# Side-chain swaps in an antibody against a PqqD family protein

The target is a PqqD family protein from an Acidobacteriota bacterium: MQYFIRSESVVSRVIAGETLIIPVRKGVGDLASIYSLNPVATVIWQAIQQPCHKQEIVTAIEQEFAGDRQQIEHDVDSFLDEMHSAGLIAPVEPRALGVSA

The starting antibody Fv, with its heavy (H:) and light (L:) chains each numbered sequentially, is: VH: QVQLVESGGGLVKPGGSLRLSCAASGFTFSDDSMNWVRQAPGKGLEWVGRIKSKDFNYTTDHAAPVKGRFAISRDDSENTLYLQMNSLKTEDTAVYYCTTFVTSGRGVFKILTQVWGQGTMVTVSS VL: DIQMTQSPSSLSASVGDRVTITCRAGQSSNGILNWYQQKPGKAPKLLIYAEDNLQSGVPSRFSGSGSGTDFTLTISSLQREDFATYYCQQMDQYWSFGGGTKVEIK

Here is the predicted structure of the unmutated complex.
Amino acid sequence: MQYFIRSESVVSRVIAGETLIIPVRKGVGDLASIYSLNPVATVIWQAIQQPCHKQEIVTAIEQEFAGDRQQIEHDVDSFLDEMHSAGLIAPVEPRALGVSA
Amino acid sequence: QVQLVESGGGLVKPGGSLRLSCAASGFTFSDDSMNWVRQAPGKGLEWVGRIKSKDFNYTTDHAAPVKGRFAISRDDSENTLYLQMNSLKTEDTAVYYCTTFVTSGRGVFKILTQVWGQGTMVTVSS
Amino acid sequence: DIQMTQSPSSLSASVGDRVTITCRAGQSSNGILNWYQQKPGKAPKLLIYAEDNLQSGVPSRFSGSGSGTDFTLTISSLQREDFATYYCQQMDQYWSFGGGTKVEIK
């Protein structure tokens, strides 16, 4: 079971009701762009303010949008892959979270 | 090949009306919030207003000097932004630009690149 | 609207000089502060976004800094092509531009 965190290389701002993801100035390259989130991506982003696993993200989306849970799970997988590829989020192992298990 | 082109400027008398258009090409217009910015001759930049995308219910905001006189609309099927200007005053004389952060990519987020049109001149004079 | 006070309104400098332009917001906001360059007869060009992020294709001699209400654009070594007017912009629910700084090369 995989947990996700926000990249430390970005911050977010809410501007006129839209969420923008802004790179923290650290170096040039992969994170030198502003990203705008649509409403679904905004729910995902808000859910991962703290370390969060995929099922928690799916549940948060179900609370805000209509849809079949299996389709939502597939869409969430795709969204997480896109966000990870862009460097906005990262997977984290449960042991790194300091959670007793 | 991302491009914004304003049109519809011209000479109009005080109290008159004019409609400006901004034609977009080379990007998915329907995904982006659109803005109007104006610049009086020899003066600085002044924001006029914004219309959001369909995902944000096309909500609009206007700067105080134009509120109630100007209306911003868009036609996503024609990739066109509009500015309806009514009750024009001499202080509305300016070059009018449309501008946006163009999004690229697919899915839940987009990379933003800012683009401006070349501007269209509106002269409000007796 | 947040009023943006930009200074100086104009300056004259030589090629190679370090140039500093300041912008003060009348109150802080959760918005972002951008910097633009505009040459005569042209649309503005984004230089710096969100206080200190260099826009792609902009030379590294340009830099931005600041937070809260006080912001600075710096040109570390002025070049002939940097003759232009510069604007700060607070991007919030409303957009607010500074009055501009005209940079003239001596």

Every structure and outcome here is a computational prediction about the interface, and none is measured.

## Design 1: H:K52->Y and L:L54->F

What happens when aromatic rings replace a lysine in CDR-H2 and a leucine in CDR-L2?

Prediction: The design ranks far worse than the start, which remains the running best. H:K52 originally rests against target A16 and hydrogen bonds to its backbone, while L:L54 only grazes R25 (target residues carry no prefix). After the swaps, the antibody cannot be placed reliably. Losing the lysine's bond is a plausible cause, but neither swap is tested alone.

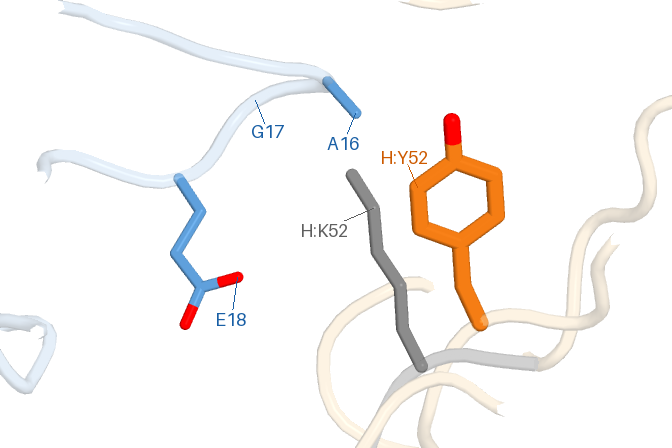
H:K52->Y beside target A16, G17 and E18, with the old side chain gray, the new one orange and the target's residues blue. Each close-up shows one of several predicted models, with close polar atoms joined by dashes; a bond that most other predictions lack is treated as absent in the text.

## Design 2: H:D55->F

Does it matter whether this CDR-H2 position is acidic or aromatic?

Prediction: The ranking hardly moves, so the aspartate stays. H:D55 lies against target P39, whereas phenylalanine finds no lasting partner. That contact appears to contribute little.

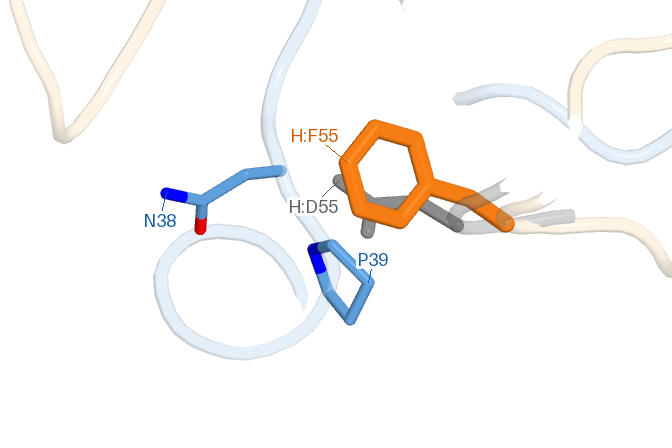
H:D55->F near target N38 and P39.

## Design 3: L:I32->L and L:L54->Y

How does the antibody fare with leucine in CDR-L1 and tyrosine in CDR-L2?

Prediction: It ranks about level with the start, and neither swap is kept. L:L32 retains the contact with target R13 and adds I15, while L:Y54 gives up a faint touch on R25. Since a ring is tolerated at L:54 here, suspicion for design 1 falls more on H:K52->Y.

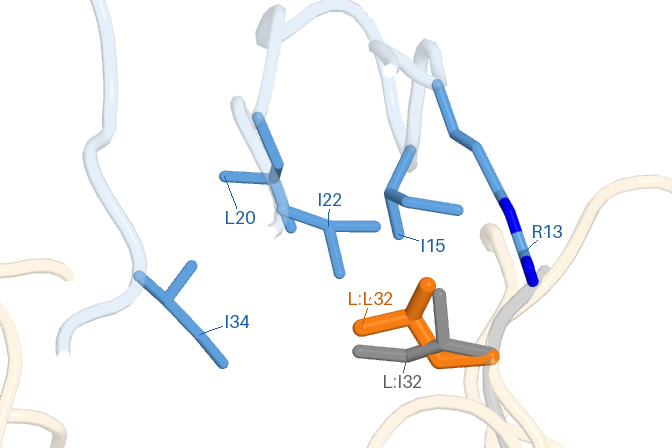
L:I32->L among target R13, I15, L20, I22 and I34.

## Design 4: L:A50->I

What comes of enlarging a CDR-L2 alanine into a branched hydrophobic residue?

Prediction: This design ranks far better and becomes the running best. Alanine meets only target I22, while isoleucine reaches both I22 and I34, a natural match between nonpolar side chains.

The whole pose also shifts. H:F56 gains contact with N38 and P39, H:G107 forms a backbone hydrogen bond with N38, and H:V108 leaves A41, F79 and M83. The benefit may owe as much to this rearrangement as to the local packing.

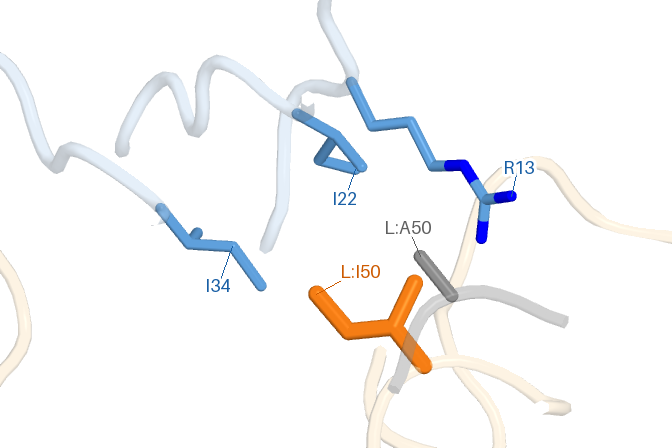
L:A50->I with target R13, I22 and I34.

## Design 5: H:G107->F and H:V108->I

With L:I50 in place, what does extra hydrophobic bulk at two adjacent CDR-H3 positions do?

Prediction: The pair ranks better, and both swaps join the running best. H:F107 keeps glycine's backbone bond to target N38, lays its side chain against S78, F79 and E82, and bonds to E82 through its backbone. H:I108 keeps valine's contacts with Y35, L37 and E82 and adds M83, though it lacks valine's backbone bond to E82.

Elsewhere, packing is lost between H:K52 and A16, H:I111 and S36, and L:N53 and K26. Fuller coverage of the target helix around F79 probably outweighs those losses, though the credit cannot be divided between the swaps.

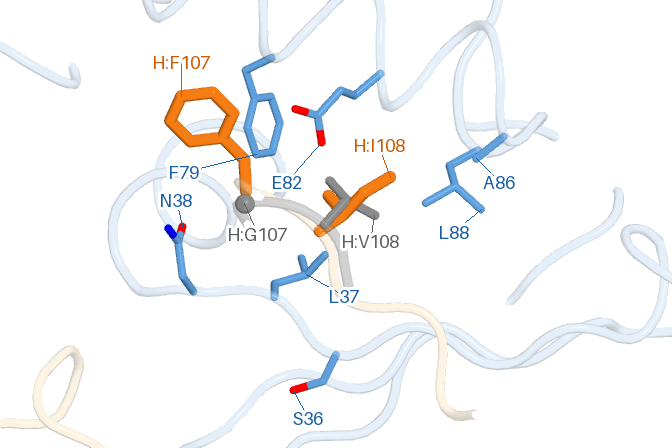
H:G107->F and H:V108->I with target L37, N38, F79, E82 and nearby residues.

## Design 6: L:N53->F

Suppose a polar CDR-L2 asparagine becomes phenylalanine: where does the design land?

Prediction: It lands about even with the running best, which stands. The asparagine just brushes target K26, while the ring lies against I22, P23 and R25. The contacts do not explain why this added packing earns nothing.

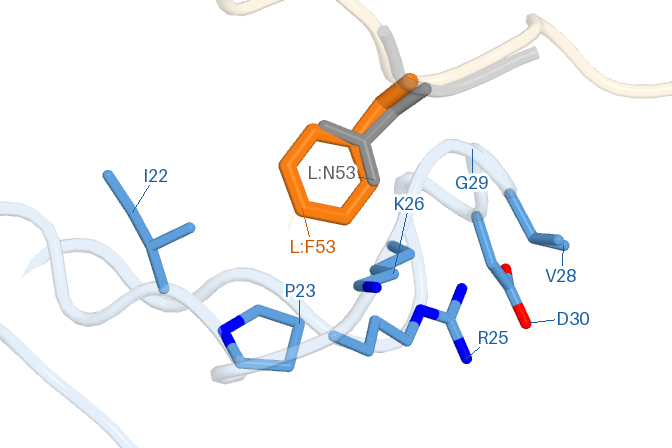
L:N53->F near target I22, P23, R25 and K26.

## Design 7: L:N30->E

What is the effect of putting a negative charge in CDR-L1?

Prediction: The rank is essentially unchanged, and the swap is dropped. Both asparagine and glutamate merely skim target R13 and I15. Glutamate could in principle pair with arginine, but no salt bridge appears.

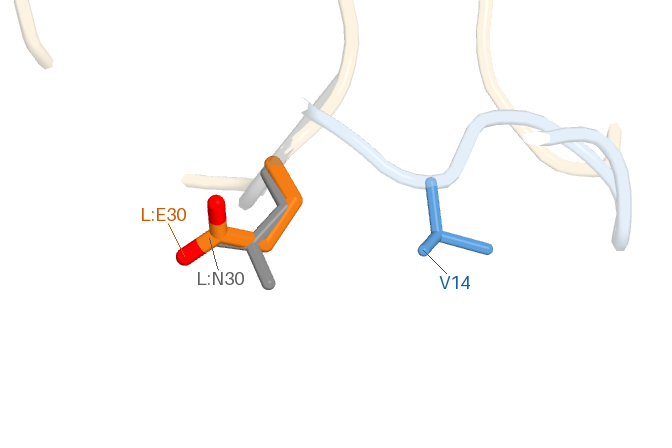
L:N30->E beside target V14.

## Design 8: L:I32->V

Does trimming one carbon from this CDR-L1 isoleucine register?

Prediction: The design ranks about the same, so isoleucine stays. In the running best it touches target R13 and I15, and valine holds only I15. Together with the earlier leucine, this suggests that the position accepts aliphatic side chains of several shapes.

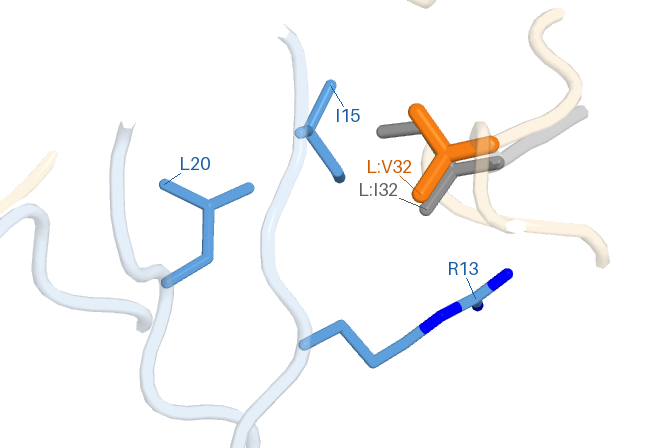
L:I32->V with target R13, I15 and L20.

## Design 9: L:G31->F

What follows when the neighboring CDR-L1 glycine acquires a large ring?

Prediction: It ranks neither better nor worse, and glycine is retained. The hydrogen bond to target R13 comes from the backbone and survives the swap. L:N30 and L:D92 gain bonds to the backbones of V14 and A16 respectively, while H:S33 loses its bond to E18 and L:I32 comes off R13. These changes may cancel out.

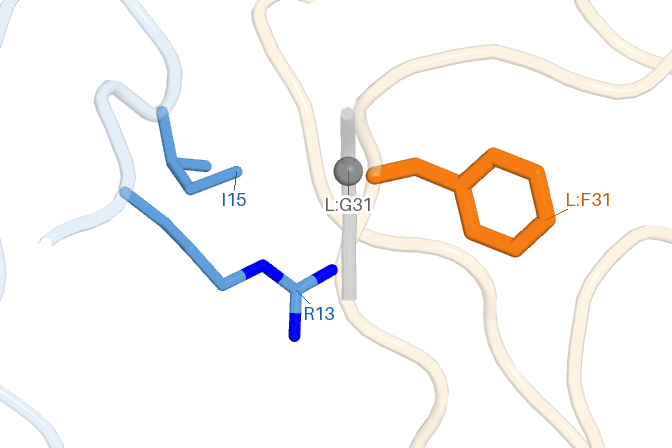
L:G31->F next to target R13 and I15.

## Design 10: L:E51->D

How does a shorter acid in CDR-L2 compare with the longer one?

Prediction: The two rank about equally, leaving glutamate in place. Each forms a salt bridge with target R13, so the pairing seems to tolerate a small change in reach.

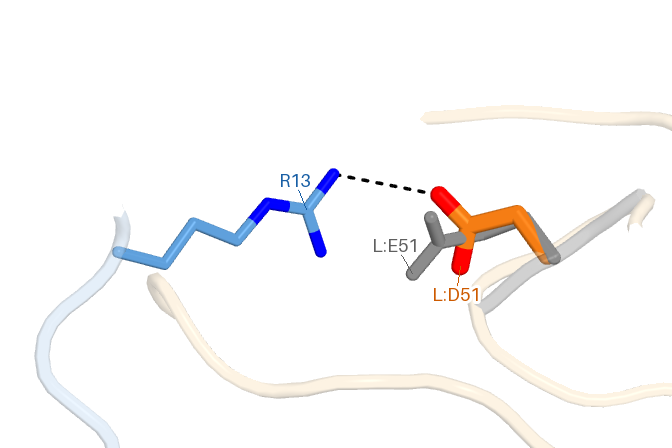
L:E51->D with target R13.

## Design 11: H:F107->D and L:G31->S

What if aspartate replaces the ring at H:107 while the CDR-L1 glycine becomes serine?

Prediction: The result ranks worse and is set aside. L:S31 preserves the backbone bond to target R13. H:D107 keeps its backbone bonds, adds a hydrogen bond to N38 and still touches F79, but it no longer packs against S78 or E82, and its charge sits near the negative E82. Repulsion and reduced packing are the likely costs, although the swap is not isolated.

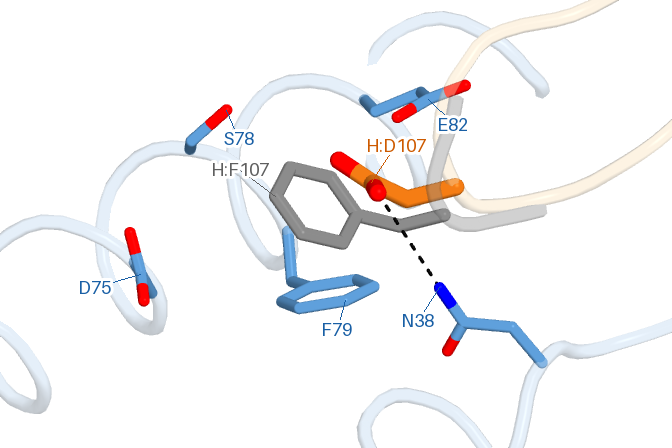
H:F107->D among target N38, D75, S78, F79 and E82.

## Design 12: L:I50->A and L:N53->F

Within CDR-L2, what results from restoring the alanine and adding a ring three positions along?

Prediction: The design roughly ties with the running best and does not replace it. L:A50 loses isoleucine's packing against target I22 and only grazes I34, while L:F53 covers I22, P23, A32 and I34. The ring may stand in for isoleucine on this hydrophobic patch, or isoleucine may matter less now that CDR-H3 has changed.

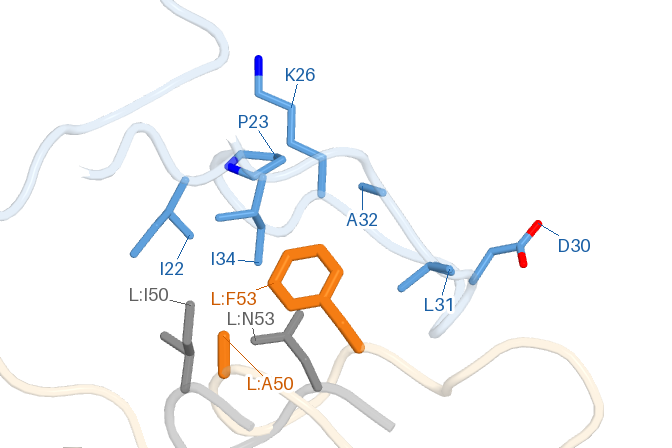
L:I50->A and L:N53->F near target I22, P23, K26, A32 and I34.

## Design 13: L:D92->G

What does removing an acidic side chain from CDR-L3 do?

Prediction: The ranking holds steady, and the running best is unchanged. Aspartate and glycine alike make only glancing contact with target I15 and A16, so there is probably little here to lose.

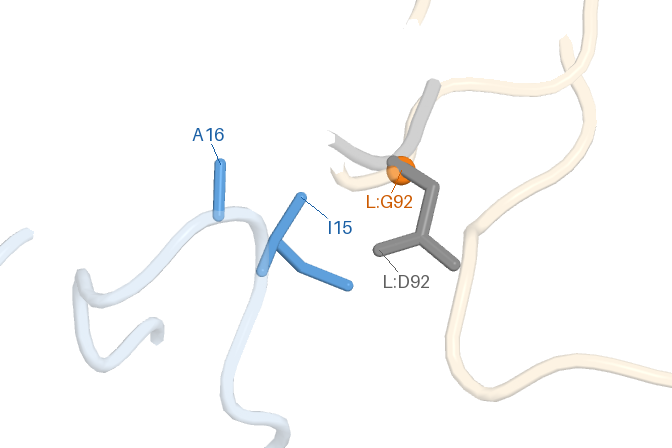
L:D92->G beside target I15 and A16.

## Design 14: H:F56->T and H:R106->P

How do a small polar residue in CDR-H2 and a proline in CDR-H3 fare together?

Prediction: They rank worse, and neither is carried forward. H:F56 spans target E18, N38 and P39, whereas threonine reaches only P39. H:P106 settles against E82, which arginine barely reached, but its neighbor H:F107 loses the backbone bond to N38. The smaller surface of threonine, proline's constraint on the loop, or both could be responsible.

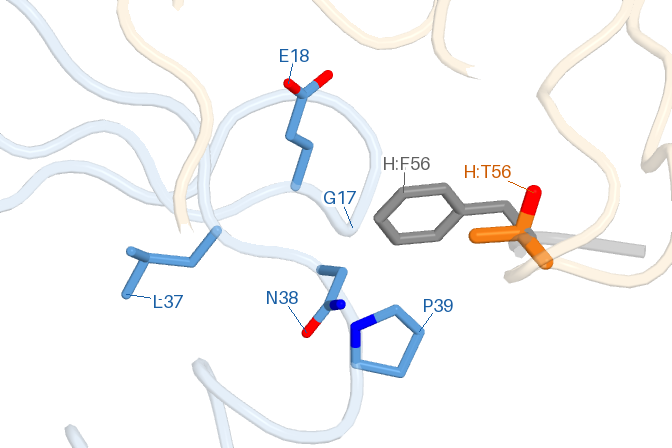
H:F56->T with target G17, E18, L37, N38 and P39.

## Design 15: H:F107->T and L:Y49->H

Where does a design rank with threonine at H:107 and histidine replacing a light-chain framework tyrosine?

Prediction: It ranks far worse, so the running best stands. Histidine touches target I34 as tyrosine does, and L:N53 regains contact with K26. H:T107 hydrogen bonds to E82 but gives up the backbone bond to N38 and the packing on S78, F79 and E82. This points to the heavy-chain swap without clearing the histidine.

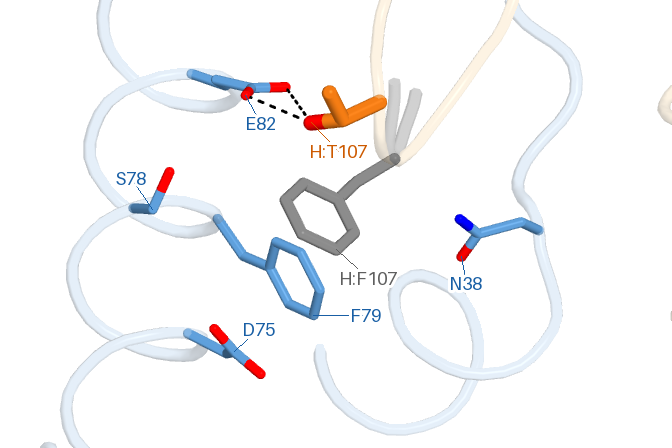
H:F107->T near target N38, S78, F79 and E82.

## Design 16: H:F107->R and H:I111->G

What about a positive charge at H:107, combined with glycine further along CDR-H3?

Prediction: This combination ranks far worse and is discarded. Arginine forms a salt bridge with target E82, hydrogen bonds to S78 and lies against F79 and E82, yet the backbone bond to N38 disappears. H:G111 loses both isoleucine's backbone bond and its packing with I34, and H:F56 comes off N38.

A flexible glycine may loosen the loop's pairing with the target strand by more than a salt bridge can repay. Arginine's own effect remains unknown.

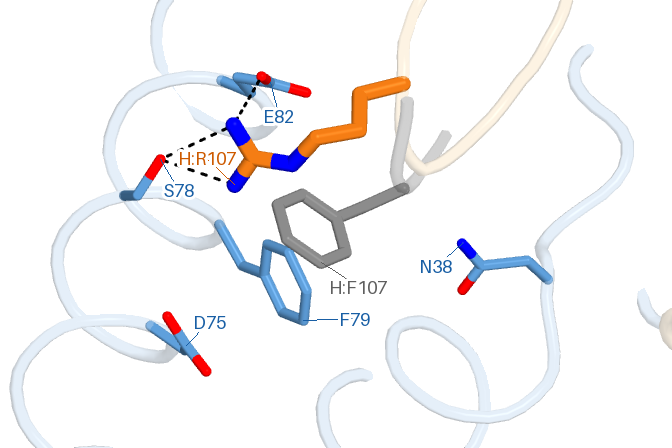
H:F107->R among target N38, D75, S78, F79 and E82.

## Design 17: H:F109->K and L:I50->A

What happens if another CDR-H3 phenylalanine becomes lysine while L:50 returns to alanine?

Prediction: The design ranks better and takes over as the running best. H:K109 keeps phenylalanine's backbone bond and packing with target S36, while L:A50 holds I22 and lets go of I34. Elsewhere, H:K52 packs against A16 again and the backbone of H:R106 bonds to N38.

H:F107 loses its backbone bond to E82, but now nestles among V40, A41, I44, F79, E82 and M83. Contacts at the swapped positions do not explain the gain. A better-seated CDR-H3 might, though neither swap can claim that alone.

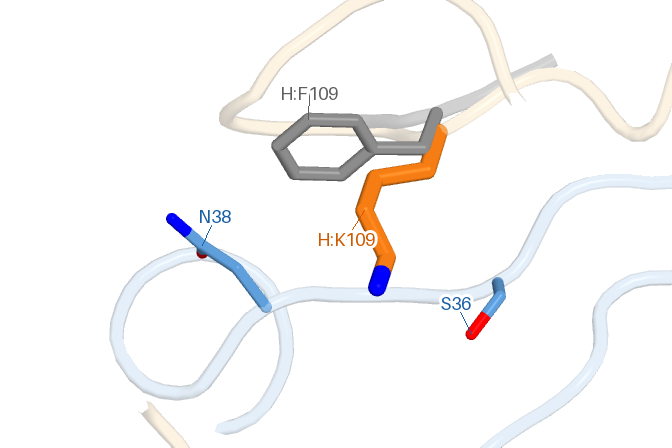
H:F109->K beside target S36 and N38.

## Design 18: H:F107->L

With nothing else changed, how does leucine compare with phenylalanine at H:107?

Prediction: Leucine ranks worse, and phenylalanine stays. The backbone bond to target N38 survives, but packing shrinks to F79, leaving V40, A41, I44, E82 and M83 behind. Because this swap is isolated, it is the clearest sign that hydrophobic character alone is insufficient here. The ring's size and shape probably fill the site more completely.

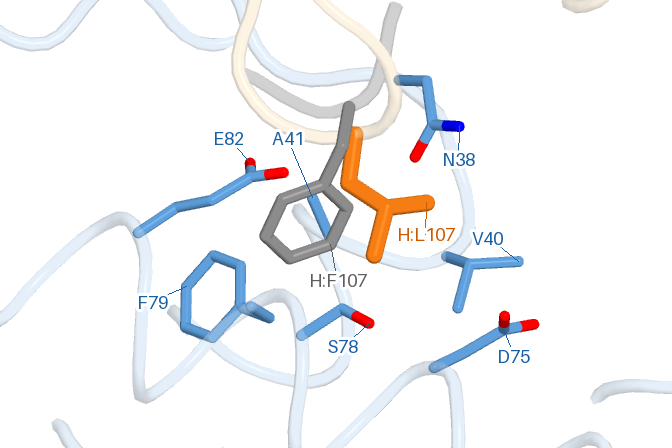
H:F107->L with target N38, V40, A41, F79 and E82.

## What this target wants from a binder

Design 17 is the overall best, ranking far better than the start with a confidently predicted interface. It carries H:G107->F, H:V108->I and H:F109->K, and its light chain is back to the original.

Its sequence is: VH: QVQLVESGGGLVKPGGSLRLSCAASGFTFSDDSMNWVRQAPGKGLEWVGRIKSKDFNYTTDHAAPVKGRFAISRDDSENTLYLQMNSLKTEDTAVYYCTTFVTSGRFIKKILTQVWGQGTMVTVSS VL: DIQMTQSPSSLSASVGDRVTITCRAGQSSNGILNWYQQKPGKAPKLLIYAEDNLQSGVPSRFSGSGSGTDFTLTISSLQREDFATYYCQQMDQYWSFGGGTKVEIK

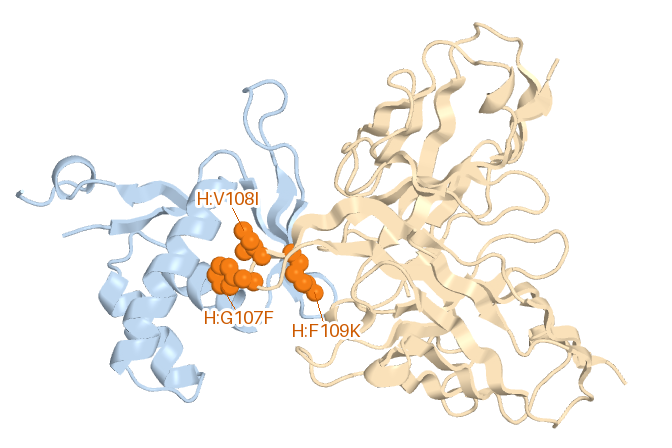
The whole final complex, with the target pale blue, the binder pale orange and side chains that differ from the start as orange spheres.

The predictions favor a CDR-H3 that pairs backbone to backbone with the target, through H:F107 with N38, H:K109 with S36 and H:I111 with I34. From that footing, a large aromatic side chain at H:107 reaches between the helices bearing A41 and F79. A branched hydrophobic residue at H:108 covers Y35, L37, M83 and L88, and another at H:111 meets I34. H:109 appears not to need a ring.

Around this core, the favored design keeps lysine at H:52 for the A16 backbone and an aromatic residue at H:56 for E18 and P39. On the light chain, either acid at L:51 pairs with R13, and several aliphatic residues suit L:32. L:50 offers a nonpolar side chain to I22: isoleucine helps greatly with the starting CDR-H3, but alanine suffices with the final one.

The predictions argue against a smaller side chain at H:107. They also disfavor designs with tyrosine at H:52, threonine at H:56, proline at H:106, a charge at H:107 or glycine at H:111, although each of those comes paired with another swap. Extra contacts from L:31 or L:53 bring no clear predicted gain, so the priority is to preserve the backbone pairing and keep the site around H:F107 filled.